# Varying a minibinder against a Bacillus DUF2283 protein

The target is a DUF2283 domain-containing protein from Bacillus: MKRKITYDQTIDIGYIYITPSTENVSIKETIELDVNECINVDIDQENRVAGLELFAEEAEVLRHTPVYEDEYSLRLTDQDVLSTYHLSGVEFHFSKPDHQGLIGFKLVDPLK

The starting design is a helical minibinder of 89 residues: SEEEVAERIKKRKDEIKKKLDEPGLTSEDLDKIKKEIDELKKKFAEAIASGELKDPKIILNVAKHNGFGRRKRKLEQRILEEAEAAANQ

Folding the sequences together gives this model.
Amino acid sequence: MKRKITYDQTIDIGYIYITPSTENVSIKETIELDVNECINVDIDQENRVAGLELFAEEAEVLRHTPVYEDEYSLRLTDQDVLSTYHLSGVEFHFSKPDHQGLIGFKLVDPLK
Amino acid sequence: SEEEVAERIKKRKDEIKKKLDEPGLTSEDLDKIKKEIDELKKKFAEAIASGELKDPKIILNVAKHNGFGRRKRKLEQRILEEAEAAANQ
């Protein structure tokens, strides 16, 4: 499975589809990560994370194709994970200890 | 002023969102809205490039308010809905 990822370099905005673009979703709310103001999370009516919006420096990683992905995980770079943050069944992986430099995520509460 | 430029871009997005939320949008309507979103994104990029917007906090606030990624996602959903309705005729 390949997730749809978009990136606009002129404004440094990127978007990662967690729920596939072919599914109809209704976004209930968009929230900012408490630990990283450059990451917004779109939450659907079933309280699932439907998408990630990346801004500024956080969006730059989306210039390149992901290193690895499957149905439950995405890895954007080869860097080591130095911090994680958990929200709504998604474990965010960062290259820095302060929840900066998003490098991937894992869906830790999917219905398998 | 920088604040006035930011406010205009944010207000324009609100107008586009209102159009995109309307029921009964046709394929032609959705194409027009797509062009309006693309134009607004271009204006935002030009404002950054020209220095009309330069404070990183203001730029981030406009980007987060406008939500070009989520606006594009909503447009795609409306296009898919319209295509499915046409196929069921």

The site spans several target strands and their neighbouring loops. It offers hydrophobic surface at Ile11, Ile13 and Phe55, aromatic rings with hydroxyl groups at Tyr15 and Tyr17, and acidic side chains including Asp8, Glu32, Asp42 and Glu53. The binder meets it with helices 2, 3 and 4.

All structures and binding effects described here are computed predictions, not measurements. Each trial edits the best design so far, called the template, and is compared with it.

## Helices 3 and 4 across the strands

Trial 1 changes leucine 60 to tyrosine and arginine 73 to tryptophan. The pair is predicted to compromise affinity severely. In the template, Leu60 on helix 3 rests against target Glu37, Cys38 and Phe55. Binder Arg73, on helix 4, lies against target Tyr15, Tyr17 and Ala50, hydrogen bonding to Tyr15 and to the backbone of Thr19 and Ala50. A rigid indole probably cannot reproduce those bonds, but the variant has no reliable docked position, and either edit could be responsible.

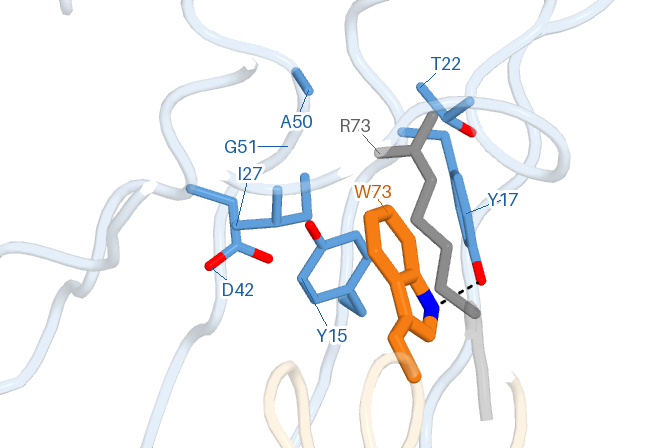
Arginine 73 to tryptophan near target Tyr15, Tyr17 and Ala50, with the old side chain gray, the new one orange and target residues blue. In every panel, a dashed line is a polar contact in that particular model; the text follows the consensus of the predictions, so the two can differ.

Trial 2 changes phenylalanine 68 to histidine and glutamate 81 to leucine, both on helix 4. Predicted binding is much weaker. The template's Phe68 touches target Ile11, and its Glu81 hydrogen bonds to target Asn24. Histidine is less hydrophobic, and a leucine side chain cannot hydrogen bond, though the modelled complex is too uncertain to show what replaces these contacts.

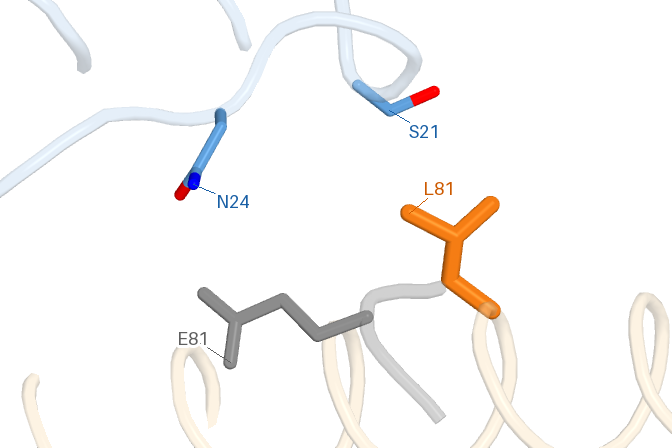
Glutamate 81 to leucine near target Ser21 and Asn24, with the variant laid onto the template's pose.

Trial 3 changes lysine 64 to arginine and arginine 73 to tyrosine. Under these edits, computed affinity goes down sharply. Binder Lys64, on helix 3, forms a salt bridge with target Glu32, bonds to the Glu37 backbone and leans on Phe55. Arginine keeps that charge in a broader group, while tyrosine removes the charge at 73. The variant cannot be placed with confidence, so its contacts are unknown.

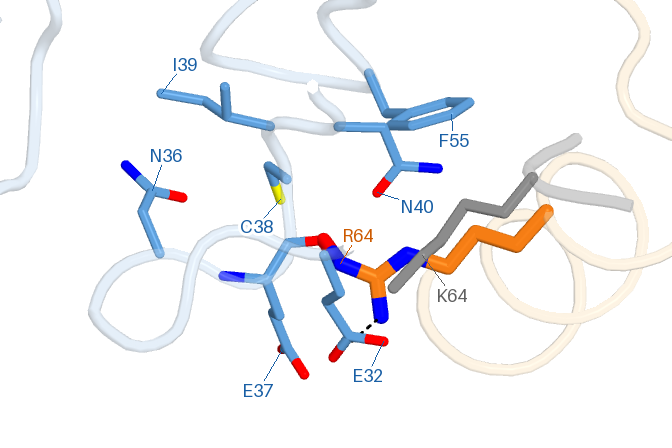
Lysine 64 to arginine near target Glu32, Glu37 and Phe55.

## The target's acidic side chains

Trial 4 changes lysine 41 to alanine and arginine 70 to glycine. The edits greatly compromise predicted affinity. On helix 2, Ala41 gives up the lysine's salt bridge to target Asp8 and its packing against Ile11. On helix 4, Arg70 lies against target Asp42, whereas Gly70 only grazes Tyr15 and Glu53 and may loosen the helix. Binder Leu80 and Glu81 also lose hold of target Thr22 and Asn24.

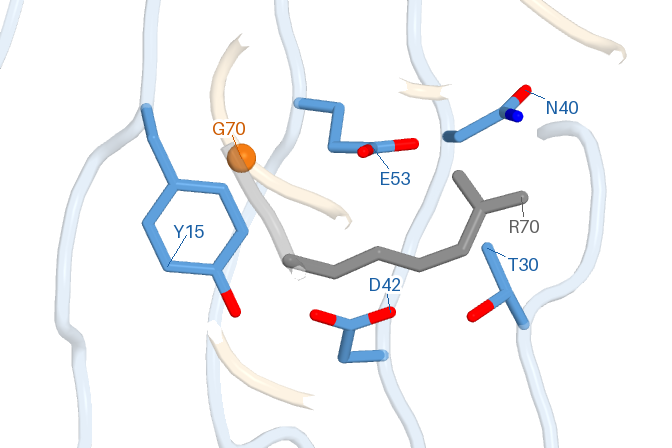
Arginine 70 to glycine near target Tyr15, Asp42 and Glu53.

Trial 5 changes lysine 64 to histidine and glycine 69 to aspartate. Binding is expected to be far weaker. No dependable pose emerges, but histidine is shorter than lysine and mostly neutral, so probably a poorer partner for target Glu32. The template's Gly69 bonds through its backbone to target Glu53, and aspartate there could bring like charges together.

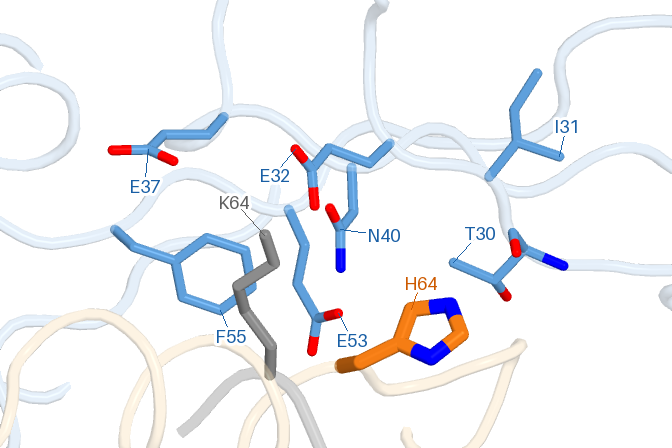
Lysine 64 to histidine near target Glu32, Glu37 and Phe55.

## Around target Tyr17 and Ile11

Trial 6 changes lysine 43 to glutamate and arginine 73 to tyrosine. Modelled affinity goes down. Position 43, on helix 2, has no lasting target contact before or after, and Tyr73 keeps none of the arginine's. Binder Glu76 loses its salt bridge to target Lys4 and its hydrogen bond to Tyr17. Binder Ile48 replaces Phe68 against target Ile11, and binder Arg71 meets target Tyr17. Losing Arg73 is the likelier cause, though it is not tested alone.

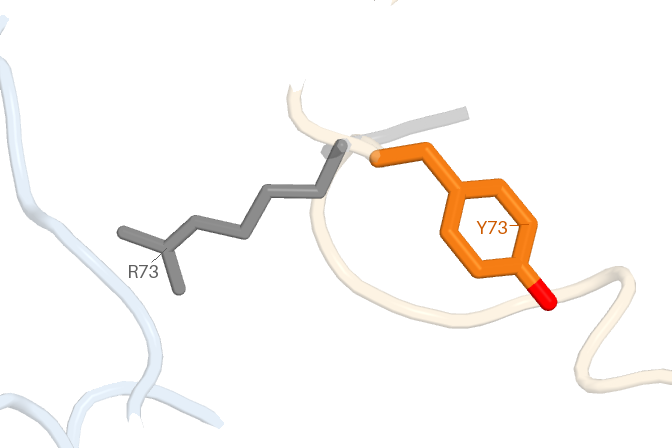
Arginine 73 to tyrosine, with the template laid onto the new pose and no target residue close enough to draw.

Trial 7 changes glycine 67 to histidine and glutamate 76 to phenylalanine. Together they are predicted to compromise affinity heavily. The template's Gly67 sits in a loop, just brushing target Glu53, where a side chain might crowd the turn. Phenylalanine cannot supply the glutamate's polar links to target Lys4 and Tyr17. Without a trustworthy pose, both explanations remain inferences.

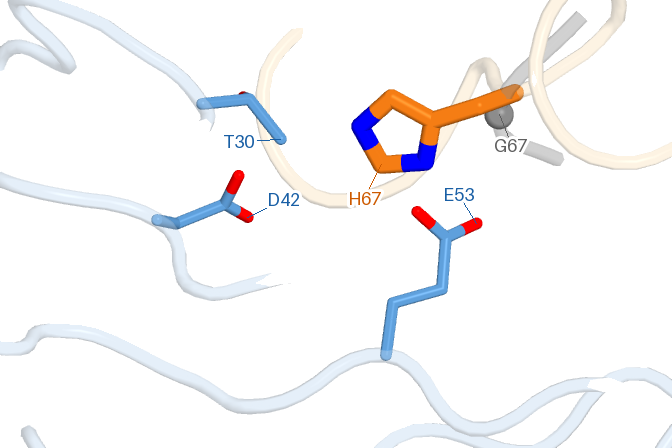
Glycine 67 to histidine near target Thr30, Asp42 and Glu53.

Trial 8 changes phenylalanine 44 to isoleucine and glutamate 76 to isoleucine. Computed binding after these edits is much weaker. Helix 2 loses the ring that rests on target Ile11, and helix 4 again loses the carboxylate facing target Lys4. The variant's placement is too doubtful to reveal new contacts.

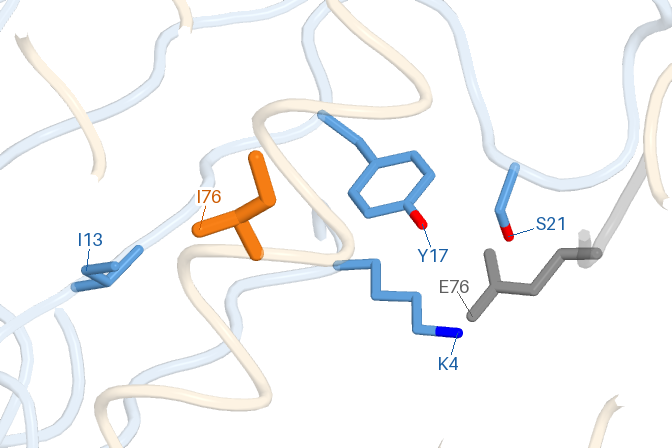
Glutamate 76 to isoleucine near target Lys4 and Tyr17, with the variant laid onto the template's pose.

Trial 9 changes isoleucine 48 to methionine and lysine 64 to asparagine. Predicted affinity falls steeply. The template's Ile48, on helix 2, only skims target Ile11, so suspicion falls more on position 64, where short, neutral asparagine cannot form a salt bridge with target Glu32. No reliable complex is available to check this.

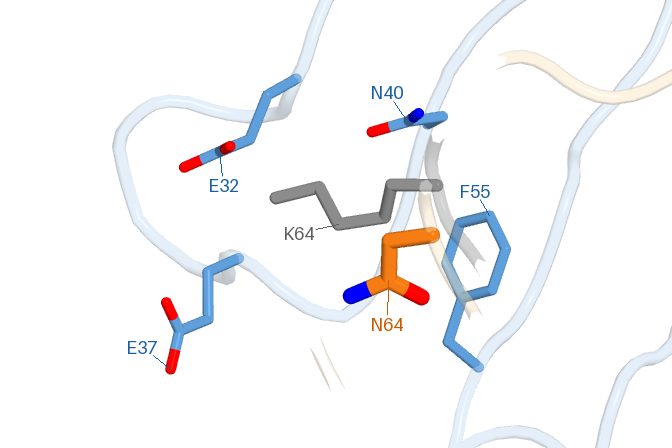
Lysine 64 to asparagine near target Glu32, Glu37 and Phe55, with the variant laid onto the template's pose.

## Near the start of helix 4

Trial 10 changes arginine 12 to glutamate and arginine 70 to serine. The pair boosts predicted affinity. Position 12, on helix 1, makes no steady contact in either form. Where Arg70 simply lies against target Asp42, Ser70 hydrogen bonds to Asp42 and Glu53, and also reaches Glu53 through its backbone. A small hydroxyl side chain may let the helix settle closer to these acids. Binder Arg73 and Gln77 gain packing against target Ile27 and Val25, while binder Phe68, Leu80 and Glu81 release target Ile11, Thr22 and Asn24. Both edits enter the template.

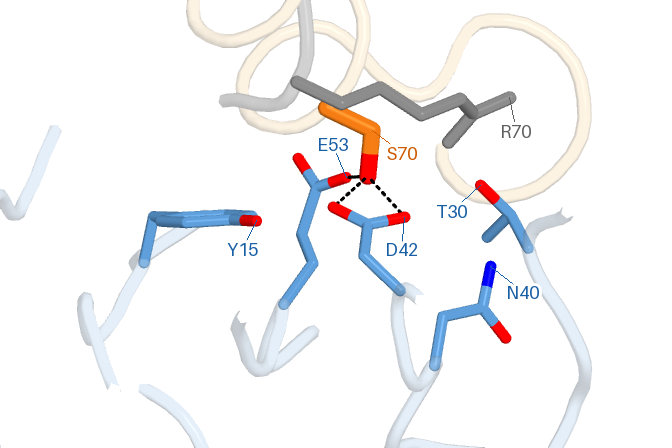
Arginine 70 to serine near target Tyr15, Asp42 and Glu53.

Trial 11 changes arginine 71 to leucine and lysine 74 to glutamate, both on helix 4. Modelled binding is stronger. Position 71 holds no steady contact either way, and Glu74 gives up the lysine's packing against target Ile27. Binder Gln77 gains contact with target Asn24, but binder Ser70 loses its side-chain bond to target Glu53, and binder Arg73 leaves target Ile27. These contacts do not explain the gain. Both edits are carried forward.

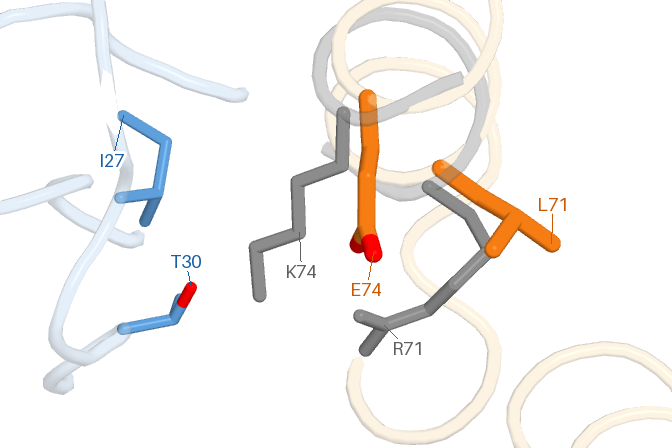
Lysine 74 to glutamate and arginine 71 to leucine, with target Ile27 and Thr30.

Trial 12 changes lysine 64 to phenylalanine and phenylalanine 68 to lysine. Under this swap, expected affinity goes down sharply. A ring at 64 cannot replace the lysine's bonds to target Glu32 and the Glu37 backbone. The template's Phe68 now bonds through its backbone to target Glu53, but the variant docks too uncertainly to tell whether Lys68 does.

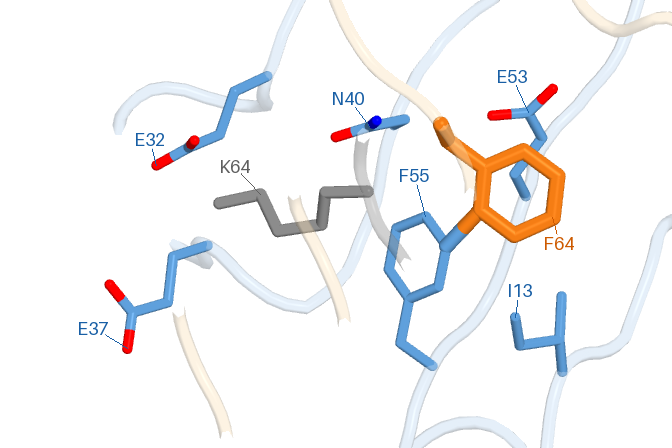
Lysine 64 to phenylalanine near target Glu32, Glu37 and Phe55.

## Along target Tyr15 and Asp42

Trial 13 changes lysine 41 to histidine and arginine 73 to isoleucine. The edits compromise computed affinity. Binder His41 stays against target Ile11 but trades the Asp8 salt bridge for a hydrogen bond. Binder Ile73 touches target Tyr15, Tyr17 and Ile27 without the arginine's hydrogen bonds. Binder Phe68 exchanges its bond to target Glu53 for packing against Ile11, while the binder's Ser70 side chain regains that glutamate. Packing appears not to repay the lost polar interactions.

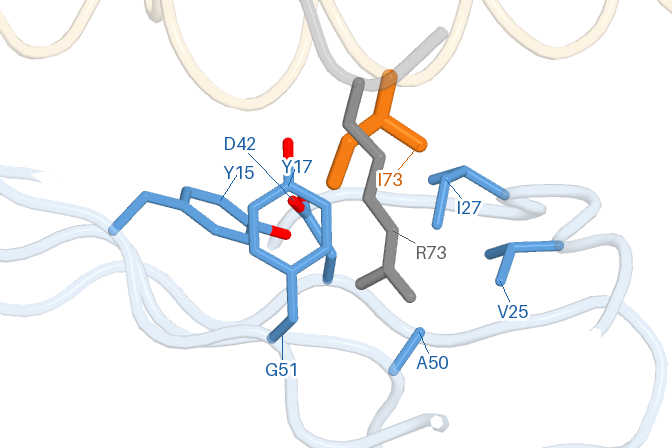
Arginine 73 to isoleucine near target Tyr15, Tyr17 and Ile27.

Trial 14 changes serine 70 to threonine and arginine 73 to proline. Predicted binding is far weaker. Binder Thr70 bonds to target Thr30 and Asp42 but lacks the backbone bond to Glu53, and binder Glu74 now meets target Ile27. Binder Pro73 still touches target Tyr15 and Tyr17, yet loses the arginine's hydrogen bonds and probably distorts helix 4.

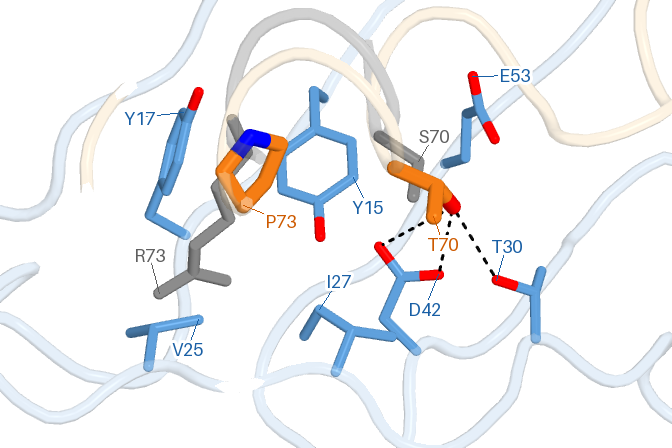
Arginine 73 to proline and serine 70 to threonine near target Tyr15, Tyr17, Thr30 and Asp42.

Trial 15 changes serine 70 to aspartate and glutamine 77 to lysine. Modelled affinity goes down a long way. Binder Asp70 puts a negative charge beside target Asp42 and Glu53, probably replacing attraction with repulsion. Binder Lys77 still touches target Val25 but loses the glutamine's bond to that backbone and its contact with Asn24. Binder Phe68 returns to target Ile11.

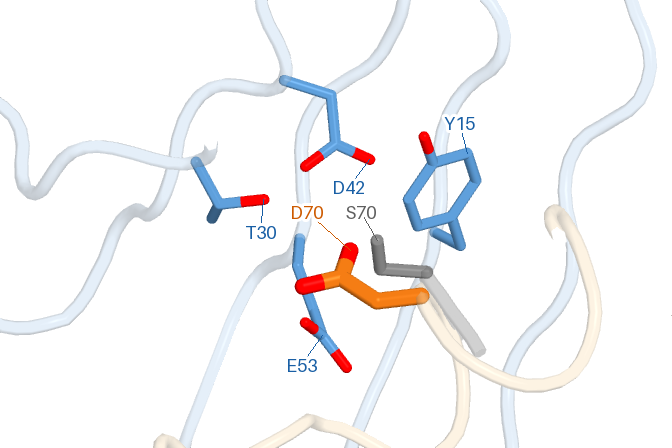
Serine 70 to aspartate near target Asp42 and Glu53.

## Helices 2 and 4 together

Trial 16 changes phenylalanine 44 to leucine and glutamate 81 to glutamine. The pair is predicted to leave affinity about the same. Binder Leu44 covers target Ile11 as the ring does, joined by binder Phe68, which suggests that an aliphatic side chain can serve here. Position 81 only brushes target Asn24 in either form. The template is unchanged.

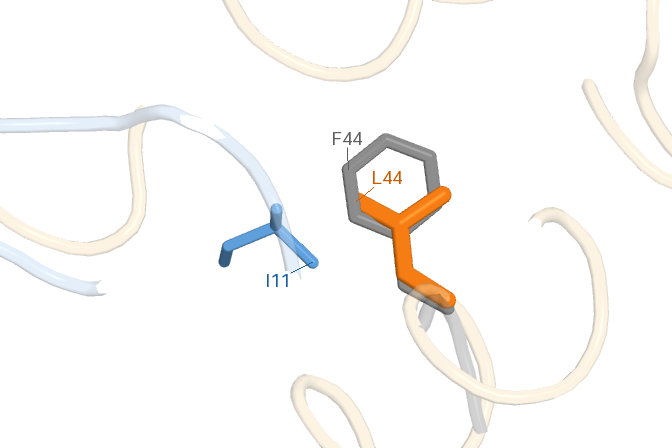
Phenylalanine 44 to leucine beside target Ile11.

Trial 17 changes lysine 41 to tryptophan and serine 70 to arginine. Computed binding is much weaker. Binder Trp41 lies against target Ile11 and Ile13 and hydrogen bonds to Asp8, without a salt bridge. Binder Arg70 turns from target Asp42 and Glu53 toward Ile27, Glu29 and Thr30. The backbone bonds from binder Phe68 and Gly69 to target Glu53 vanish, as does the bond from binder Arg73 to target Thr19, suggesting that added bulk displaces helix 4.

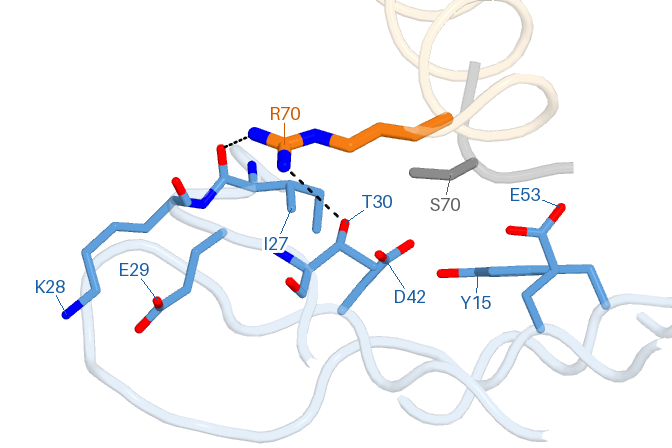
Serine 70 to arginine near target Ile27, Glu29 and Thr30.

Trial 18 changes lysine 41 to histidine and phenylalanine 68 to lysine. Under these edits, predicted affinity drops steeply. Binder His41 keeps target Ile11 but loses Asp8, and binder Lys68 merely grazes target Ile27, Lys28 and Thr30. Binder residues 68 to 70 lose their bonds to target Glu53 and Asp42. New contacts from binder Ala45, Gly69 and Glu76 to target Thr10, Thr30 and Tyr17, respectively, suggest a shifted pose.

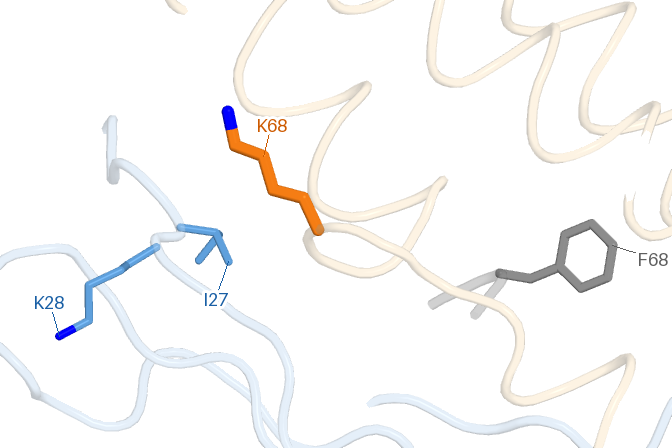
Phenylalanine 68 to lysine near target Ile27 and Lys28, with the template laid onto the new pose.

## The whole interface

The best design carries arginine 12 to glutamate, arginine 70 to serine, arginine 71 to leucine and lysine 74 to glutamate. It ranks far above the start in predicted binding, and its interface is modelled with confidence.

Its sequence is: SEEEVAERIKKEKDEIKKKLDEPGLTSEDLDKIKKEIDELKKKFAEAIASGELKDPKIILNVAKHNGFGSLKRELEQRILEEAEAAANQ

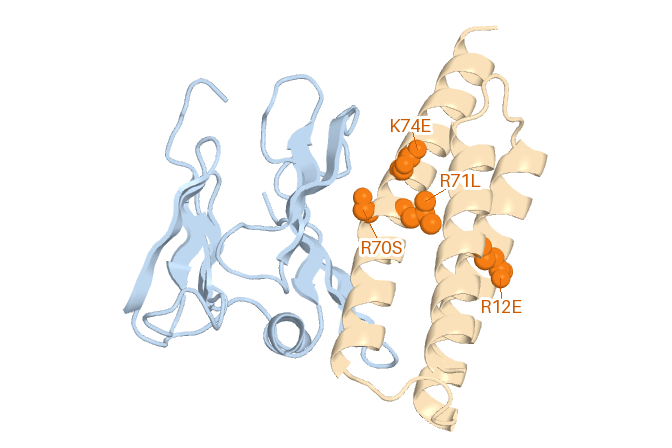
The final complex, with the target pale blue, the binder pale orange and side chains that differ from the start as orange spheres.

Because every trial pairs edits, preferences at single positions are inferred. On binder helix 4, the predictions favor a small, neutral hydrogen-bonding residue, Ser70, beside target Asp42, with the backbone of binder residues 68 to 70 bonded to target Glu53. They favor Arg73 for both packing and hydrogen bonding at the target's tyrosines, acidic Glu76 facing target Lys4, and the amide of Gln77 at the target's Val25 backbone.

On helices 2 and 3, they favor lysines at 41 and 64 opposite target Asp8 and Glu32, and phenylalanine or leucine at 44 against target Ile11, with nonpolar Leu60 and Ala63 retained over target Phe55. They argue against bulk or negative charge at 70, aromatic, aliphatic or proline replacements at 73, and trading the salt bridges for hydrophobic surface.